# Antibody substitutions against a Pseudomonas peptidase

The target is a peptidase from Pseudomonas, or possibly one domain of it: MPLTKPNQQLRRDLKAIASNVERSCVDLVKFAEKLSDADAIALMGLVGTLYEEADRLVGYADEIKVGRITRSKPE

The starting antibody Fv, numbered sequentially along each chain: VH: QVQLQESGPGLVAPSQSLSITCTVSGFSLTFYSLNWVRQPPGKGLEWLGMINISGSAGYNSALKSRLSISKDNSKSQVFLKMNSLHTDDTARYYCAREYLFRLDYWGQGTTLTVSS VL: DIVLTQSPASLSASVGETVTITCRASGNINNLLAWYQQKQGKSPQLLVYYANNLADGVPSRFSGSGSGTQYSLKINSLQPEDFGSYYCQHNTFHRGTFGGGTKLEIK

Folding the sequences together gives this model.
């Protein structure tokens, strides 16, 4: 079932934000290569939290796709 | 030196449950995630799931309803449980250590045969 | 979920030849791609991580490349010990997936 234009845009925006967070996480992981193992593991704990937030955003985008979340007219 | 060793029942009847243990040494499960991977005879590798340092697990979506992964940090053990076994679950089961998005150390694997 | 499509499924080559194996992802994986070698009857071994970094002890005749959704493993000057199966793999904090594998046979 096709989405309305506002909902298509919201879904795209949420996926784009999630992708940007994931890209930042990749950069942090590459930085972790320069750290001691203990510090790298600690950093990876924080990165894991960011991946969970990205997963939540993808989940909201999926709910828009199936109609459980919708953007309506302002006002 | 980092070592991982899987141990399991070898042979199990269909519809029963599987429990495989991965015993690790040379590193701490409080600092490294652990992944489970299987390989049916003559076929490719299939990712089953993982457990992270905090004890939170992720699973292959096709198998999620049948899988459970847990660990005991003090015993250096990770556990894979799989319910409702089918003959297609016959495979070699591996555990592997994850470091920074790669599986850098693997166990030798243990073979599970599901047969009546 | 990300799907990795690996090709070819099998490949025969002679010692000294150069071969390339490809792995296509169903979405952008930000170079979080690893390659593994599995020799007959053995556990897999890490070859490449982050698309193009060689793991410790891996000969320089192996190289990885790619970005976005398209990745490759290249083996220059193929040696007898290189035969076996090769897998690409994408892993994140909660999910993992393998490509279907490539069986490399040496003539």
């Amino acid at each position: 079932m096709p989405l309305t234009k506002p909902n298509q845009q919201l879904r795209r925006d949420l996926k784009a934000i999630a992708s940007n967070v994931e890209r930042s996480c990749v950069d942090l992981v590459k930085f972790a290569e320069k750290l001691s193992d203990a510090d790298a593991i600690a950093l990876m704990g924080l990165v894991g939290t960011l991946y969970e937030e990205a997963d939540r955003l993808v989940g909201y985008a999926d709910e828009i796709k199936v109609g459980r979340i919708t953007r309506s007219k302002p006002e | 030196q980092v070592q991982l060793q899987e141990s399991g029942p070898g042979l199990v009847a269909p519809s029963q449950s599987l429990s495989i243990t991965c015993t690790v040494s040379g590193f701490s499960l409080t600092f490294y995630s652990l992944n489970w991977v299987r390989q049916p005879p003559g076929k490719g590798l299939e990712w089953l799931g993982m457990i992270n340092i905090s004890g939170s697990a992720g699973y292959n979506s096709a198998l999620k309803s049948r899988l459970s992964i847990s660990k005991d940090n003090s015993k250096s053990q990770v556990f894979l449980k799989m319910n409702s076994l089918h003959t297609d679950d016959t495979a070699r089961y591996y555990c592997a250590r994850e470091y920074l998005f790669r599986l850098d150390y693997w166990g030798q694997g243990t073979t599970l045969t599901v047969s009546s | 979920d990300i799907v990795l499509t690996q090709s070819p499924a099998s490949l025969s080559a002679s010692v000294g030849e150069t071969v390339t194996i490809t792995c296509r992802a169903s979405g952008n994986i930000n170079n979080l791609l690893a390659w593994y070698q599995q020799k007959q009857g053995k556990s897999p071994q890490l070859l490449v991580y982050y698309a193009n970094n060689l793991a410790d002890g891996v000969p320089s005749r192996f190289s990885g490349s790619g970005s976005g959704t398209q990745y490759s493993l290249k083996i220059n000057s193929l040696q007898p010990e290189d035969f076996g199966s090769y897998y690409c793999q994408h892993n994140t904090f909660h999910r993992g997936t393998f490509g279907g594998g490539t069986k490399l046979e040496i003539k």

All structures and binding outcomes here are computed predictions, and none comes from an experiment.

## Variant 1

Heavy-chain Phe31 rests against target Ile41. What does changing Phe31 to Asp do?

The variant ranks far higher than the start and becomes the current lead. Asp31 still touches Ile41, so the contacts do not explain the gain. A small, acidic side chain may suit this position better than an aromatic ring.

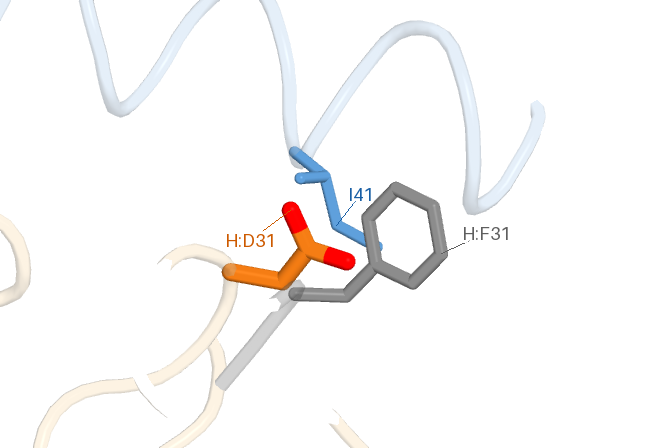
Heavy-chain Phe31 to Asp beside target Ile41, with the old side chain gray, the new one orange and the target blue. The close-ups each come from a single predicted structure, whose polar contacts are dashed; the text goes by what most predictions agree on, which may be fewer bonds.

## Variant 2

Heavy-chain Tyr99 hydrogen-bonds to target Asp37 and touches Ala40, while light-chain Asn30 has a backbone hydrogen bond to target Lys30. How do Tyr99 to Lys and Asn30 to Asp fare together?

The pair is predicted to be harmless, and the current lead stays. Lys99 forms a salt bridge with Asp37, and Asp30 keeps the backbone bond. One polar link to Asp37 can apparently replace another.

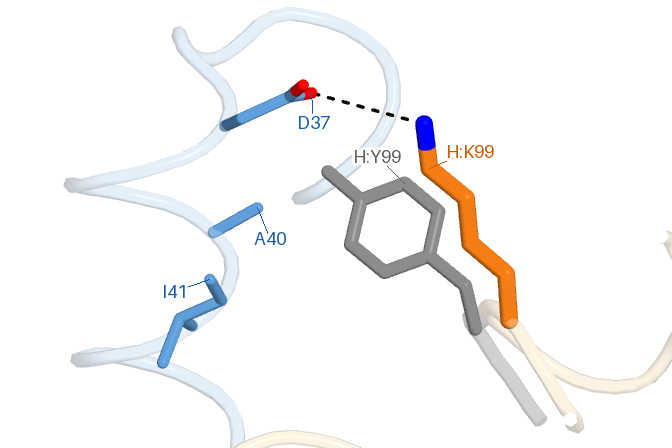
Heavy-chain Tyr99 to Lys, with target Asp37, Ala40 and Ile41.

## Variant 3

Heavy-chain Tyr32 lies against target Ile41. What follows from changing Tyr32 to Lys?

The calculation disfavors it, and Tyr32 stays. Lys32 only grazes Ile41. Reduced contact, a positive charge beside a hydrophobic residue, or both may be responsible.

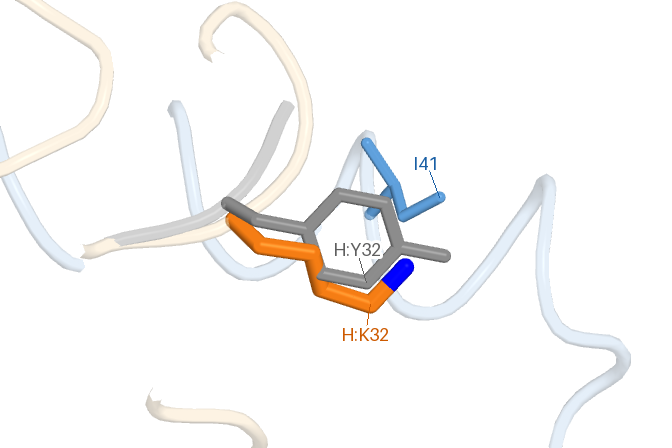
Heavy-chain Tyr32 to Lys, with target Ile41.

## Variant 4

What about heavy-chain Tyr32 to His, at that same Ile41 contact, combined with light-chain Asn30 to Leu, at the backbone bond to target Lys30?

This variant ranks about level with the current lead and is not adopted. His32 scarcely reaches Ile41, while Leu30 keeps the backbone bond and adds contact with target Arg23. Either the effects offset each other, or a mostly neutral ring is tolerated at position 32.

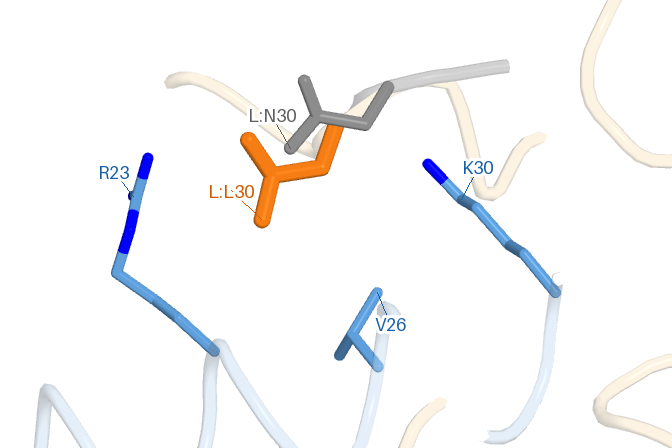
Light-chain Asn30 to Leu, with target Arg23, Val26 and Lys30.

## Variant 5

Heavy-chain Asp31 touches target Ile41, and light-chain Tyr50 leans on target Lys30. What happens with Asp31 to Trp plus Tyr50 to Asp?

The result is far inferior by the score and is dropped. No reliable binding arrangement emerges, so new contacts cannot be read. Restoring bulk at position 31 or removing the ring at 50 could each be costly.

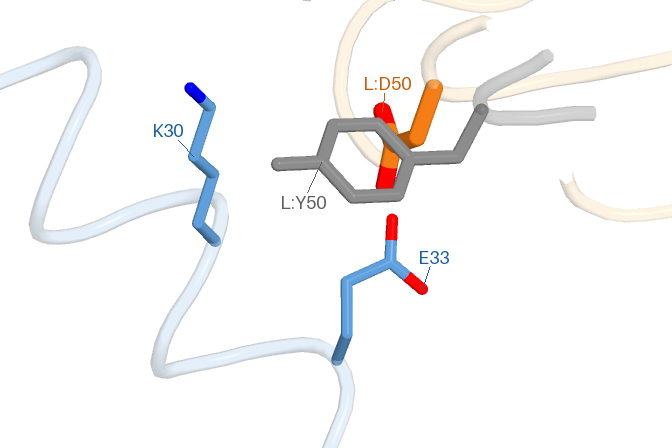
Light-chain Tyr50 to Asp, with target Lys30 and Glu33.

## Variant 6

Heavy-chain Leu100 nestles among target Val29, Ala32, Glu33 and Met44, and light-chain framework residue Tyr49 just brushes Glu33. How does Leu100 to Tyr with Tyr49 to Phe compare?

It ranks far lower and is set aside. Tyr100 keeps those neighbors except Ala32, and Phe49 makes no lasting contact. The antibody shifts, gaining contacts with target Tyr51 and Arg23 but losing the hydrogen bonds to target Asp37 and Lys30, along with heavy-chain Tyr32's hold on Ile41. The larger ring at 100 may force this shift, though its effect is not isolated.

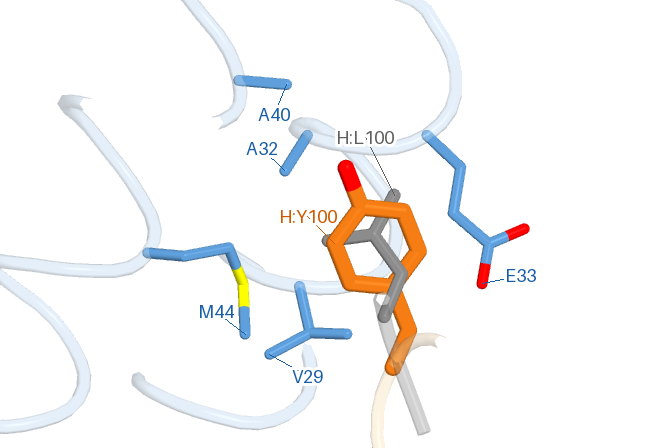
Heavy-chain Leu100 to Tyr, with target Val29, Ala32, Glu33, Ala40 and Met44.

## Variant 7

Light-chain Phe93 touches target Cys25, Val26, Val29, Val47 and Tyr51, and light-chain His94 also meets Tyr51. What is the effect of Phe93 to Tyr with His94 to Lys?

The pair is predicted to be helpful, and both substitutions join the current lead. Tyr93 lies along target Gly48, Tyr51 and Glu52 and hydrogen-bonds to Glu52, with which Lys94 forms a salt bridge. Heavy-chain Phe101 also gains contact with target Met44 and Tyr51. Giving the acidic Glu52 a hydroxyl and a positive partner plausibly explains the joint gain.

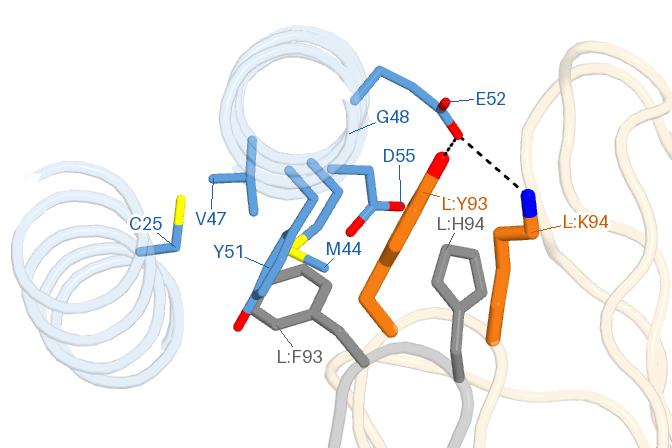
Light-chain Phe93 to Tyr and His94 to Lys, with target residues including Gly48, Tyr51 and Glu52.

## Variant 8

Heavy-chain Leu100 now contacts target Ala32, Ala40 and Met44, while light-chain Tyr93 hydrogen-bonds to target Glu52. Where do Leu100 to Phe and Tyr93 to Phe leave the design?

It is strongly disfavored by the calculation and discarded. The antibody's placement is too uncertain to assign contacts. Phe93 lacks the hydroxyl that bonded to Glu52, and a ring at 100 may again be too bulky.

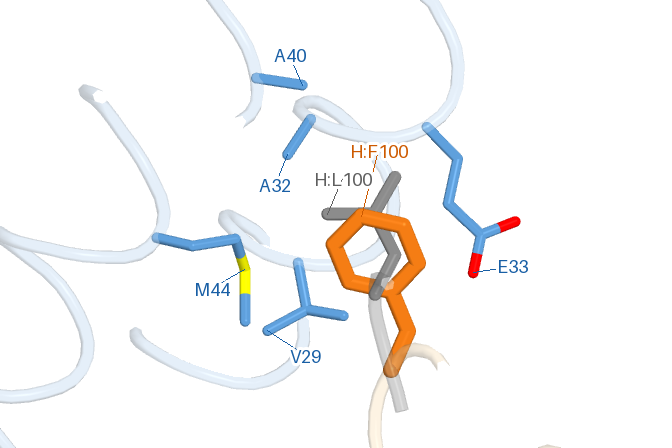
Heavy-chain Leu100 to Phe, with target Val29, Ala32, Glu33, Ala40 and Met44.

## Variant 9

Heavy-chain Phe101 touches target Val29, Met44 and Tyr51, and heavy-chain Arg102 forms a salt bridge with target Glu33. What comes of Phe101 to Leu with Arg102 to Lys?

The variant is roughly equal by the score, so the current lead stands. Lys102 preserves the bridge, Leu101 retains only Val29, and light-chain Asn30 gains contact with target Val26. Conserving charge and hydrophobic character seems sufficient in this combination.

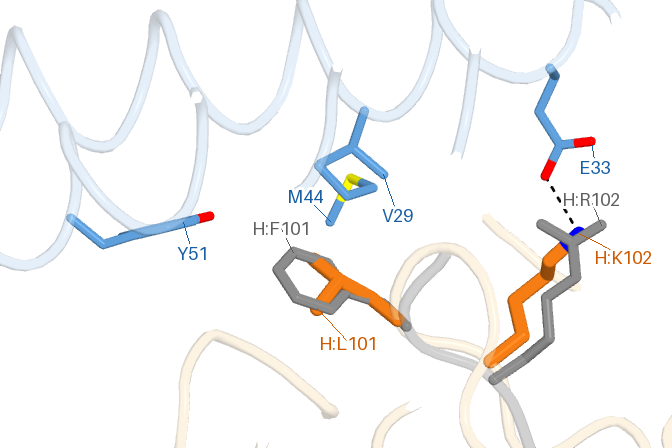
Heavy-chain Phe101 to Leu and Arg102 to Lys, with target Val29, Glu33, Met44 and Tyr51.

## Variant 10

Heavy-chain Tyr99 still hydrogen-bonds to target Asp37 and touches Ala40. How does Tyr99 to Met fare?

The substitution is predicted to be very harmful and is not kept. Met99 finds no stable contact with the target. Since Lys was tolerated in variant 2, the likely requirement is a polar partner for Asp37, which methionine cannot supply.

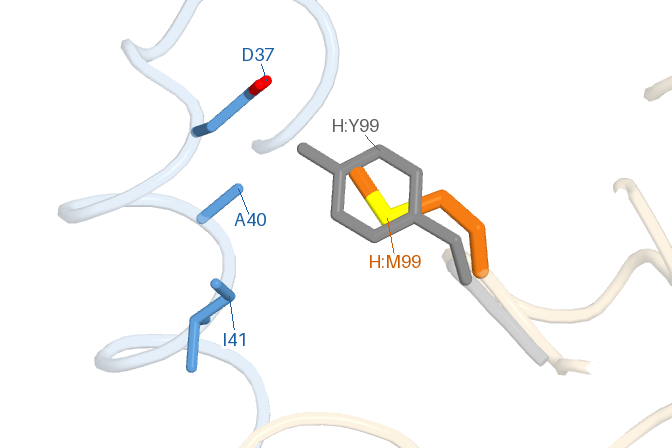
Heavy-chain Tyr99 to Met, with target Asp37, Ala40 and Ile41.

## Variant 11

Heavy-chain Asp31 meets target Ile41, and light-chain Tyr93 engages target Gly48, Tyr51 and Glu52. What do Asp31 to Tyr and Tyr93 to Phe do together?

They rank lower, and neither is retained. Both new rings keep those neighbors, but the hydrogen bond to Glu52 disappears, as does light-chain Asn30's backbone bond to target Lys30. The lost bonds, the return of an aromatic residue at 31, or both may account for the decline.

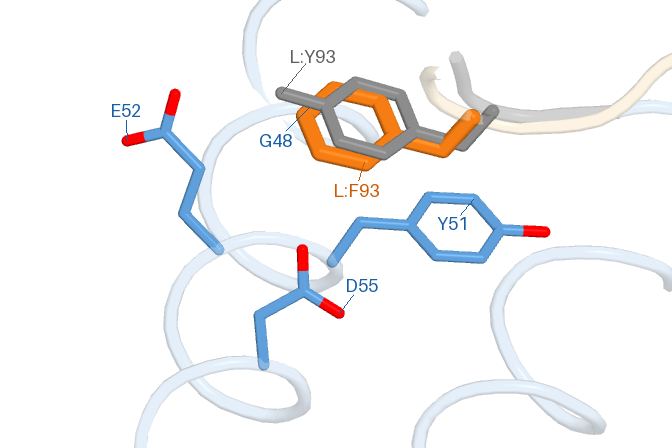
Light-chain Tyr93 to Phe, with target Gly48, Tyr51, Glu52 and Asp55.

## Variant 12

Light-chain Asn30 has its backbone bond to target Lys30, and light-chain Tyr50 rests on target Lys30 and Glu33. What results from Asn30 to Glu plus Tyr50 to Phe?

The calculation favors this variant, which becomes the current lead. Glu30 keeps the backbone bond and reaches target Val26, Phe50 adds target Val29, and light-chain Tyr49 gains a hydrogen bond to Glu33. Broader hydrophobic contact and an acid near Lys30 may both help, but neither substitution can be credited alone.

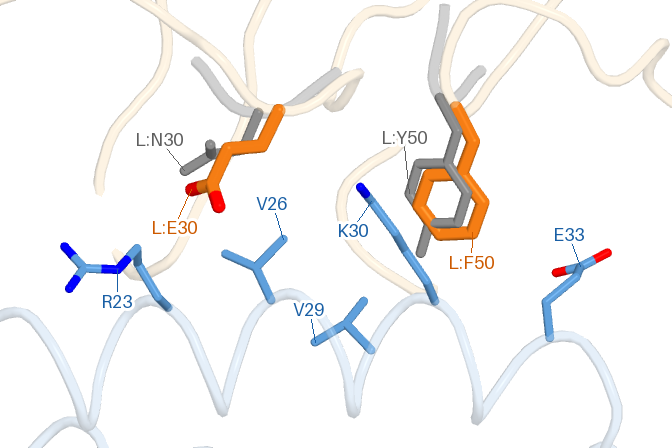
Light-chain Tyr50 to Phe and Asn30 to Glu, with target Arg23, Val26, Val29, Lys30 and Glu33.

## Variant 13

Heavy-chain Tyr32 sits against target Ile41, and light-chain Lys94 pairs with target Glu52. How does the design respond to Tyr32 to Arg with Lys94 to Glu?

It ranks far lower, leaving the current lead in place. No dependable complex is predicted. Glu94 would probably repel Glu52, and Arg32 repeats the positive charge disfavored in variant 3.

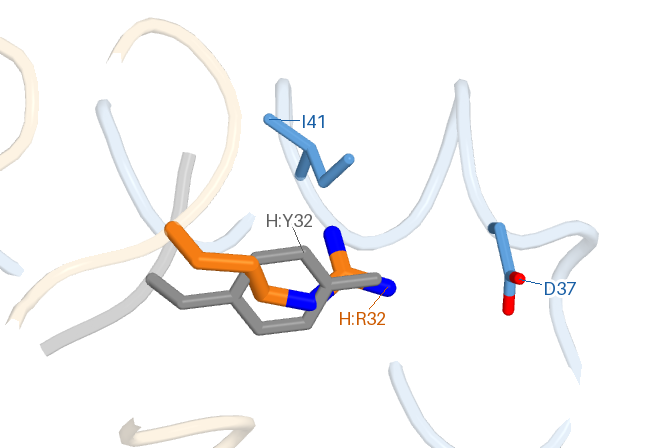
Heavy-chain Tyr32 to Arg, with target Asp37 and Ile41.

## Variant 14

Heavy-chain Phe101 spans target Val29, Met44 and Tyr51. What does Phe101 to Val do?

This variant is inferior by the score, so Phe101 stays. Val101 reaches only Val29, and heavy-chain Tyr99 loses contact with target Ala40. Leu also reached only Val29 yet was tolerated in variant 9, so the shorter, beta-branched valine may support the surrounding loop less well.

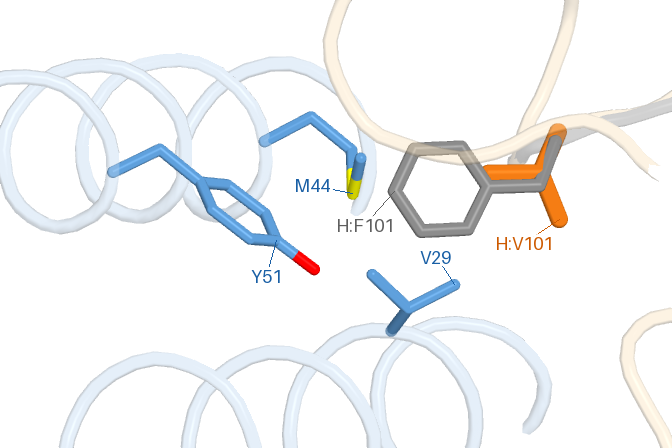
Heavy-chain Phe101 to Val, with target Val29, Met44 and Tyr51.

## Variant 15

Heavy-chain Arg102 holds a salt bridge to target Glu33. What happens on changing Arg102 to Tyr?

The substitution is predicted to be harmless, but it is not carried forward. Tyr102 has no persistent target contact, while heavy-chain Leu100 trades target Ala40 for Glu33. The bridge appears dispensable, perhaps because the light chain also engages Glu33.

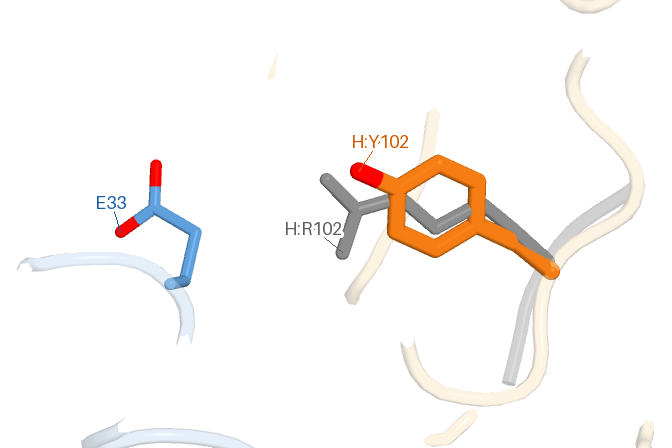
Heavy-chain Arg102 to Tyr, with target Glu33.

## What the predictions favor

The best design overall is variant 12, which ranks far higher than the start: VH: QVQLQESGPGLVAPSQSLSITCTVSGFSLTDYSLNWVRQPPGKGLEWLGMINISGSAGYNSALKSRLSISKDNSKSQVFLKMNSLHTDDTARYYCAREYLFRLDYWGQGTTLTVSS VL: DIVLTQSPASLSASVGETVTITCRASGNIENLLAWYQQKQGKSPQLLVYFANNLADGVPSRFSGSGSGTQYSLKINSLQPEDFGSYYCQHNTYKRGTFGGGTKLEIK

It carries heavy-chain Phe31 to Asp and light-chain Asn30 to Glu, Tyr50 to Phe, Phe93 to Tyr and His94 to Lys. Its interface is modelled with confidence.

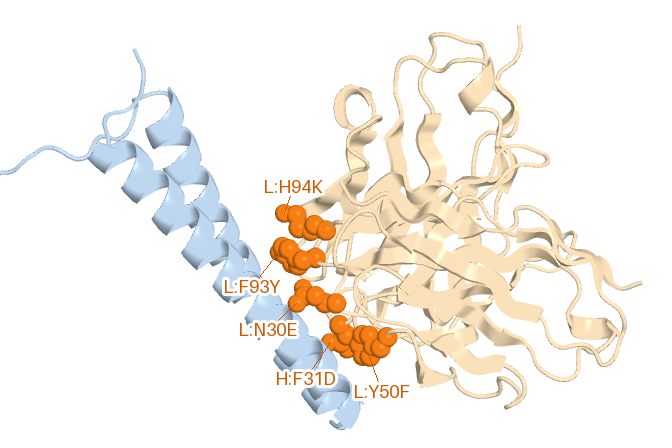
The whole final complex, with the target pale blue, the antibody pale orange and side chains that differ from the start as orange spheres.

Against this helical surface, the predictions favor hydrophobic contact around target Val29 and Met44, supplied by heavy-chain Leu100 and Phe101 and light-chain Phe50. Nearby, heavy-chain Asp31 and Tyr32 cover target Ile41, while light-chain Glu30 and Leu32 cover target Val26.

They also favor polar partners for the target's acids: heavy-chain Tyr99, or possibly Lys, for Asp37; light-chain Tyr93 with Lys94 for Glu52; and light-chain Tyr49 for Glu33. Heavy-chain position 102 and light-chain position 30 appear to accept varied side chains.

The clearest things to avoid are on the heavy chain: Phe at 31, Lys at 32, Met at 99 and Val at 101. Evidence from paired substitutions, which is less certain, also argues against aromatic rings at heavy-chain 100, acids at light-chain 50 or 94, and removing the hydroxyl at light-chain 93.